Designing a minibinder against an Asp23/Gls24 family protein

A valine on a β-strand sits at the heart of this site, offering its backbone for hydrogen bonding and its side chain for hydrophobic contact. It belongs to the target, an Asp23/Gls24 family envelope stress response protein from Bacillota. Every structure and outcome here is computed, and none rests on a binding measurement.

Target sequence: MPNKIISKDGTITITKDVIADIAGAATIECYGIVGMATQTLQDSLFQLIGTESLNKGISVKTKDDKISIDLYILVSYGTKISVVAQNIIENVRYKVEKLTGVGIEKINVIVQGVRTID

Starting binder, 92 residues: SLLEELLELAEKYDKAEEALKEEAKRLGIKASNGLIYFEKGGKVVNALDEVIKESKNEEAKEIAKEAKKIFDEYMKKSVELQKRMREERRRQ

That valine is Val111. The binder's first strand pairs with target Val109 and Val111. Its first helix lies against target Leu41, Leu45 and Phe46, and its third helix reaches Ile49 and the loop around Thr116.

We begin with L35F, in the binder's first strand, where Leu35 hydrogen-bonds backbone to backbone with target Val111. The variant ranks lower, and the starting design stays. Phe35 keeps the pairing, so the cost may lie in accommodating a bulkier ring that finds no new partner.

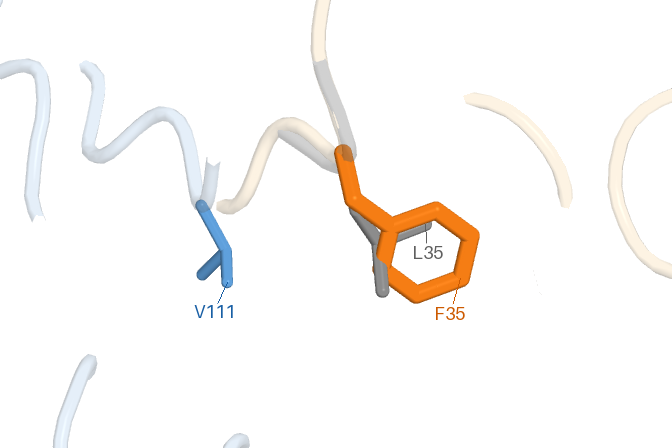
L35F beside target Val111, with the old side chain gray, the new one orange and target residues blue. Only one of the repeated predictions is pictured each time, with dashes for its possible hydrogen bonds; the text follows the consensus of the predictions, so the two can differ.

Further along that strand, F38Y adds a hydroxyl to a ring resting against target Lys106. The modelled interface improves, making this the best design so far. Tyr38 keeps the lysine contact, and binder Ser32 and Asn33 form new hydrogen bonds to target Tyr72 and Gln112. A more polar ring may suit the lysine's surroundings, though the hydroxyl has no evident partner.

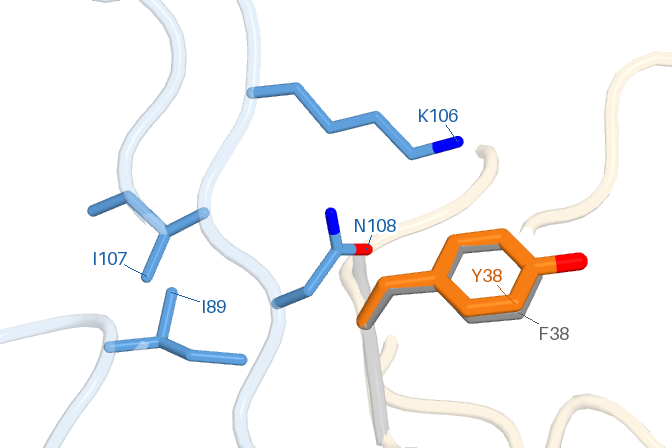
F38Y with target Lys106, Ile107 and Asn108.

Q82E puts a charge on the third helix, where Gln82 hydrogen-bonds to the backbone of target Val114 and Thr116. The ranking is essentially unchanged, so glutamine stays. Glu82 loses the Val114 bond but holds both backbone and side chain of Thr116 and touches Arg115, plausibly an even trade.

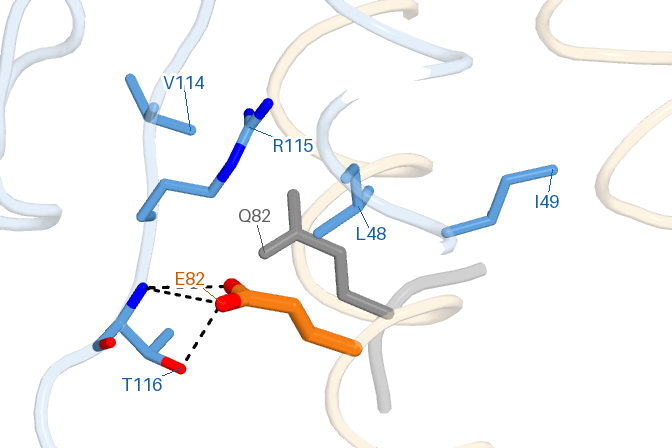
Q82E with target Val114, Arg115 and Thr116.

Binder Ile36, in the paired strand, lies against target Ile110. With I36D, the modelled interface deteriorates sharply, and the substitution is dropped. Asp36 still touches Ile110 and bonds to the Val111 backbone, but that probably cannot repay the cost of stripping water from a carboxylate beside a hydrophobic side chain.

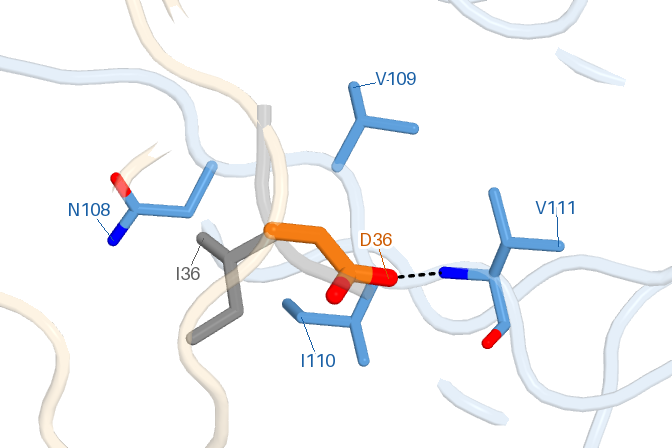
I36D with target Ile110 and Val111.

G34H adds a side chain to the loop just before the strand, where Gly34 only grazes target Leu41, Ile110, Val111 and Gln112. This variant ranks far lower. His34 touches Ile110 and hydrogen-bonds to target Tyr72, while the salt bridge from binder Lys30 to target Asp70 disappears. Making room for the ring may displace the loop.

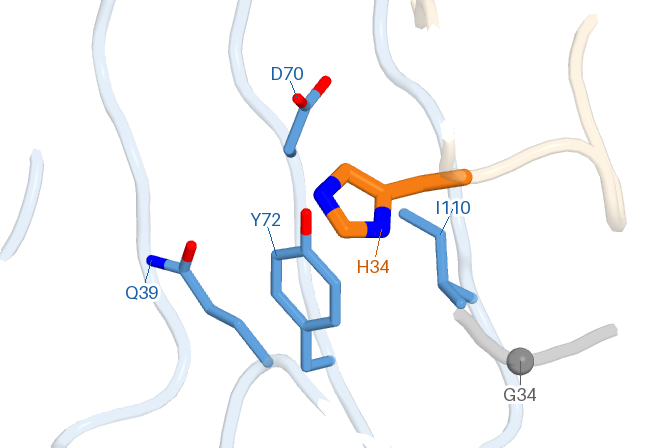
G34H with target Asp70, Tyr72 and Ile110, the old binder laid onto the new pose.

G34S tries a much smaller side chain at the same lightly touching glycine. It also ranks far lower, and Gly34 stays. No reliable binding arrangement is predicted, so there are no contacts to read. If even serine is too much, the position probably needs glycine's lack of a side chain or its unusual backbone freedom.

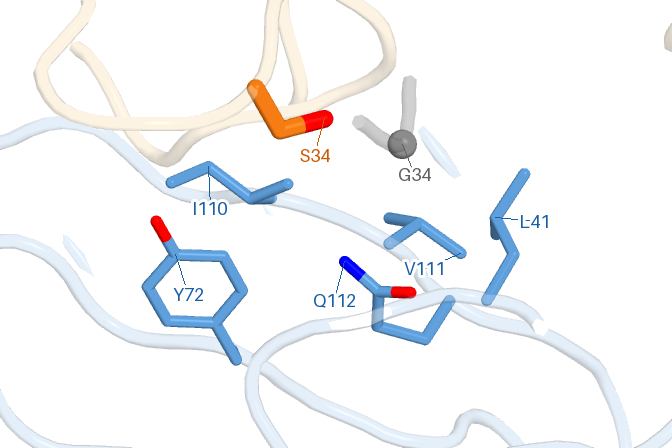
G34S laid onto the earlier design's pose, with target Ile110, Val111 and Gln112.

On the third helix, V79S replaces a valine that touches target Tyr77 and Thr116. The modelled interface deteriorates, so valine is retained. Ser79 reaches only Tyr77, suggesting that a small polar side chain fills this space less well.

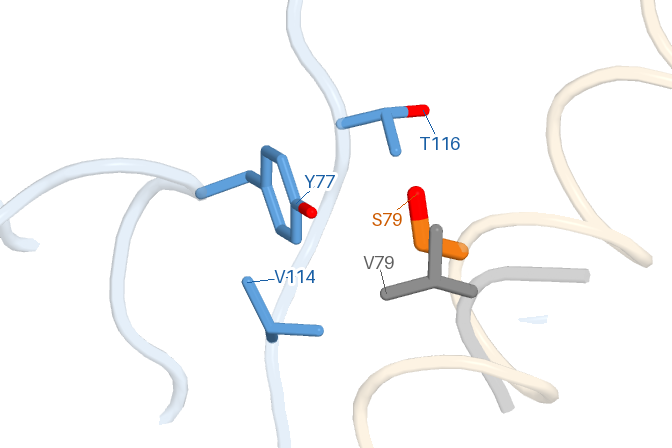
V79S with target Tyr77 and Thr116.

E17Q removes a charge from the first helix, at a position with no lasting contact with the target. It ranks higher and joins F38Y in the best design so far. Gln17 makes no lasting contact either, although binder Ala10 and Asp14 now engage target Gln42. The effect may be indirect, and the contacts do not settle its cause.

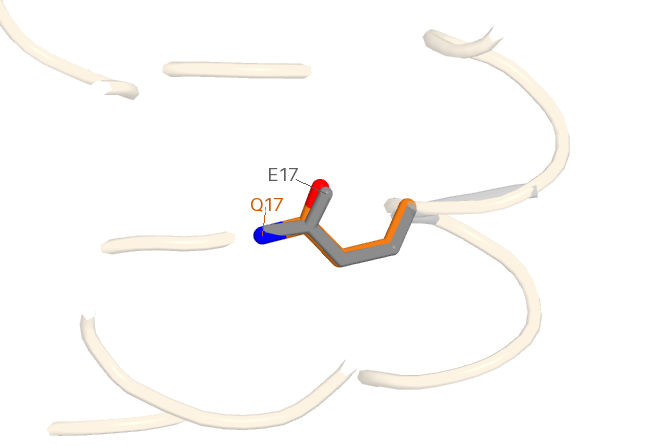
E17Q, with no target residue close enough to be drawn.

L2E adds a charge near the start of that helix, where Leu2 also stands clear of the target. The ranking holds steady, and the substitution is not kept. Glu2 remains out of contact, which probably explains the indifference.

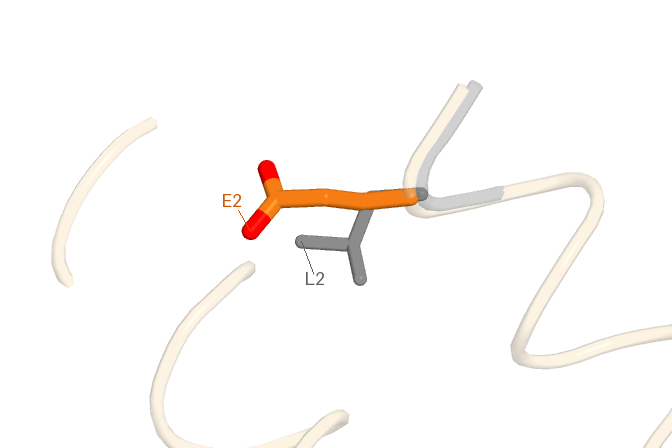
L2E, with no target residue near enough to show.

One variant combines D14E, L20I and K30L. Binder Asp14 hydrogen-bonds to target Gln42, Leu20 has no steady partner, and Lys30 touches target Asn108 and forms a salt bridge with Asp70. The result is about level, and none of the substitutions is carried forward. Glu14 and Ile20 are out of contact, while Leu30 lies against Asn108 and Ile110. The lost polar bonds may be dispensable, or offset by the new packing.

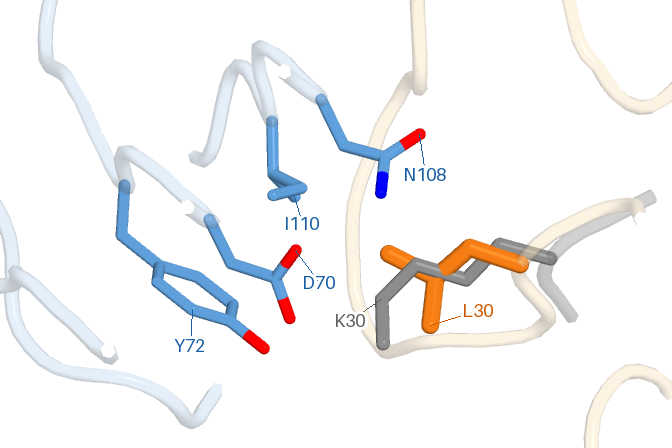
K30L with target Asp70, Asn108 and Ile110.

K30L returns with S32A and N33G, all in the loop before the strand. Lys30 has its bridge to target Asp70, Ser32 has no steady contact, and Asn33 touches target Thr40 and Leu41 while bonding to Gln112 and the Gln39 backbone. The modelled interface improves, and all three enter the best design so far. Leu30 makes no steady contact and Gly33 very little, but the Ala32 backbone bonds to target Tyr72, binder Ala31 meets Asn108, and binder Leu35 reaches Ile81. Smaller side chains may let the loop settle closer, though no single substitution can be credited.

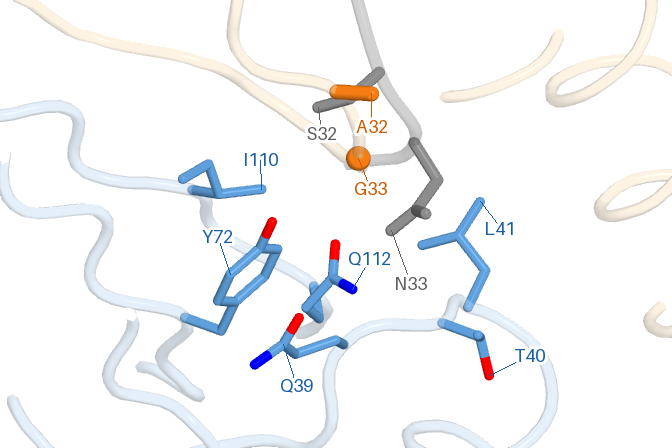
N33G and S32A with target Gln39, Leu41, Tyr72 and Gln112.

A31Y, M75I and Q82S are tried together. Binder Ala31 touches target Asn108, Met75 touches Ile81, and Gln82 bonds to Val114 and Thr116. The combination ranks lower and is set aside. Tyr31 finds no steady partner, Ile75 shifts to target Gly113 and Val114, and Ser82 keeps the Thr116 bonds but not the one to Val114. The loop's bond to Tyr72 also goes. Any of these changes could be responsible.

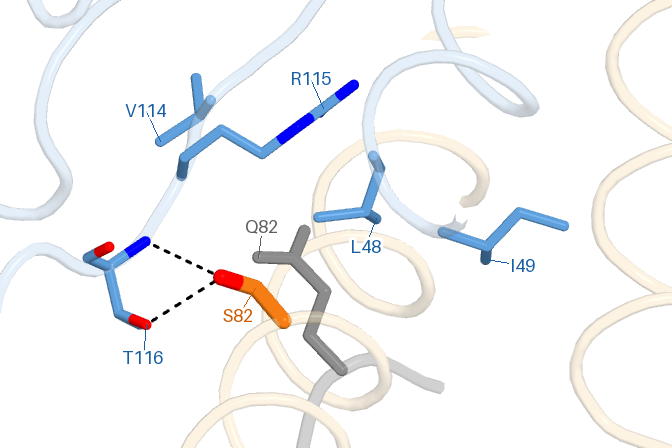
Q82S with target Val114, Arg115 and Thr116.

R86E reverses a charge on the third helix, where Arg86 hydrogen-bonds to target Thr116 and touches Asp118. The ranking hardly moves, and arginine stays. Glu86 loses the hydrogen bonds but remains against Asp118. These contacts seem to contribute little, perhaps because water competes for them at the rim of the site.

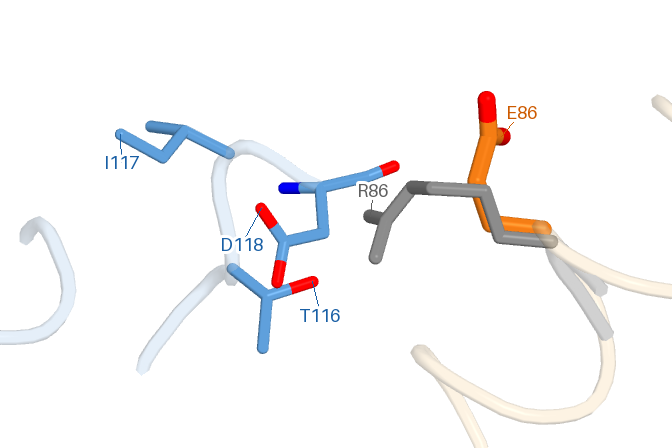
R86E with target Thr116 and Asp118.

A turn back along the helix, Q82T shortens the glutamine bonded to target Val114 and Thr116. Here the modelled interface deteriorates greatly, and Gln82 is kept. Thr82 touches Arg115 but forms no hydrogen bond to the loop, and binder Val79 loses Thr116. Glutamate and serine both kept hold of Thr116, so threonine's branched shape may be the obstacle, beyond its length.

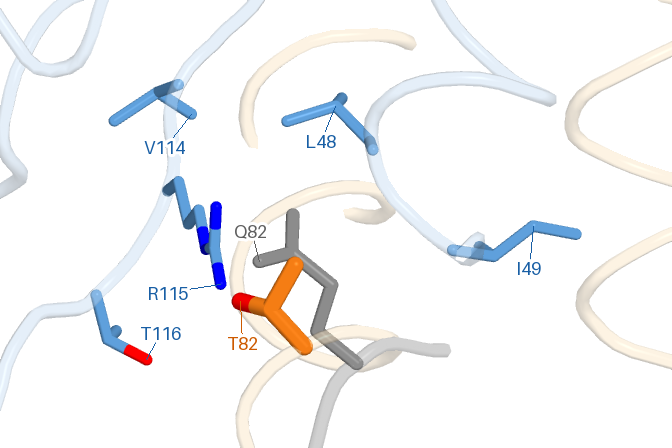
Q82T with target Val114, Arg115 and Thr116.

G34R revisits the loop glycine, whose backbone now hydrogen-bonds to target Gln112. The variant ranks far lower and is discarded. Arg34 touches Ile110 and bonds to Gln112, but binder Ala31 and Ala32 lose target Asn108 and Tyr72. As with histidine and serine, a side chain here seems incompatible with the loop's fit.

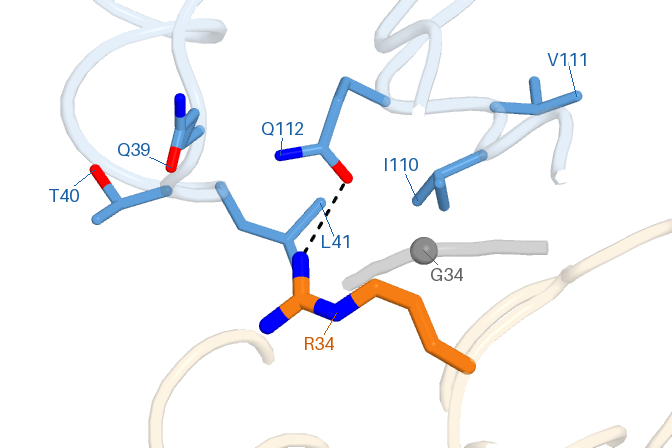
G34R with target Ile110, Val111 and Gln112.

I29V, V44N and V79W span three parts of the binder. Loop residue Ile29 brushes target Lys106, Val44 in the second strand rests on Gln86 and Ile89, and Val79 meets Tyr77 and Thr116. Together they rank far lower, and none is adopted. Val29 and Trp79 keep their predecessors' partners, while Asn44 gives up Ile89 and bonds to the backbone of target Ser82. Lost hydrophobic contact at 44 and crowding at 79 are both plausible, but cannot be separated.

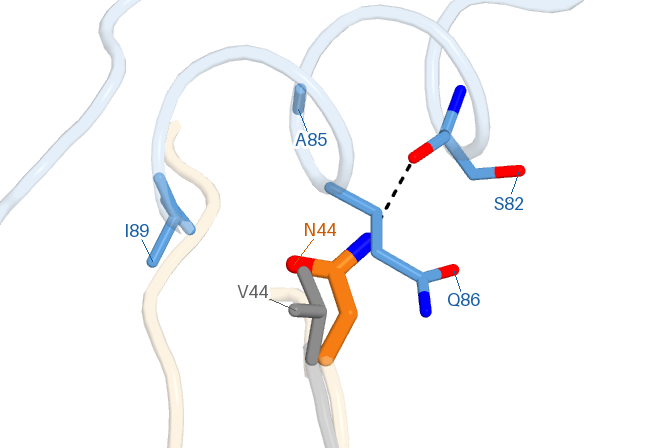
V44N with target Ser82, Gln86 and Ile89.

I36A trims the strand residue that covers target Ile110. The modelled interface deteriorates markedly, so Ile36 stays. Ala36 hardly reaches Val109 or Ile110. Since alanine brings no charge, this result and I36D together suggest a need for hydrophobic bulk. Isoleucine's preference for strands may help too.

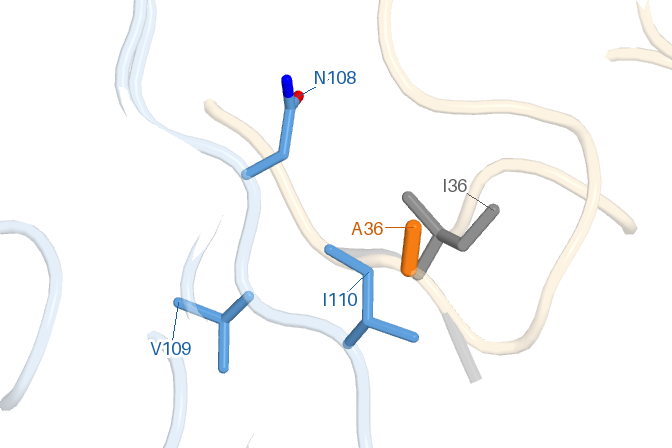
I36A with target Val109 and Ile110.

Y38I exchanges the ring against target Lys106 for a branched aliphatic side chain. It ranks lower, and tyrosine remains. Ile38 leaves Lys106 and only skims Asn108, and the backbone bond from binder Gly28 to Lys106 is lost. A flat ring probably supports the lysine's long side chain better.

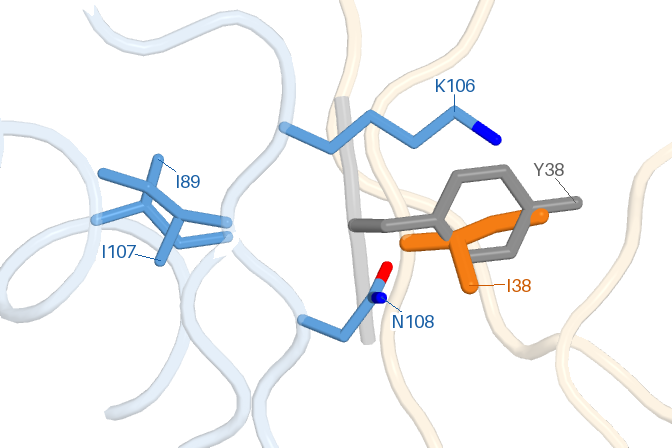
Y38I with target Lys106 and Asn108.

The best design overall carries E17Q, K30L, S32A, N33G and F38Y. It ranks far higher than the start, and its interface is predicted with confidence.

Final sequence: SLLEELLELAEKYDKAQEALKEEAKRLGILAAGGLIYYEKGGKVVNALDEVIKESKNEEAKEIAKEAKKIFDEYMKKSVELQKRMREERRRQ

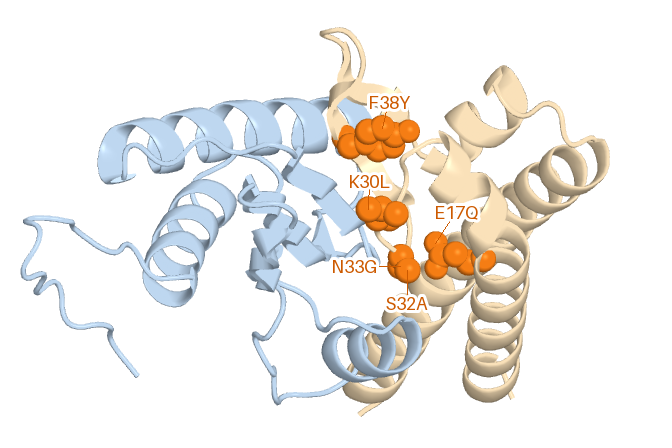
The final complex, with the target pale blue, the binder pale orange and side chains that differ from the start as orange spheres.

For this target, the predictions favor a binder strand paired with Val109 and Val111. They favor leucine over phenylalanine at binder position 35, a substantial hydrophobic side chain at 36 against target Ile110, and a ring at 38 against Lys106, with tyrosine the best tried. The preceding loop does best with glycine at 34 and with Leu30, Ala32 and Gly33 as a set. On the third helix, they favor valine at 79 and glutamine or glutamate at 82 to hydrogen-bond with target Thr116. Neutral glutamine is preferred to glutamate at 17, while positions 2 and 86 tolerate glutamate.

Other binder contacts persist without being tested alone: the first helix and Tyr74 cover the hydrophobic patch around target Leu41, Tyr37 and Val44 meet the helix bearing Ile81 and Ile89, and Glu39 pairs with Arg93. The predictions argue most strongly against a side chain at binder position 34, a small or charged residue at 36, and threonine at 82, even where the replacement makes a new contact of its own.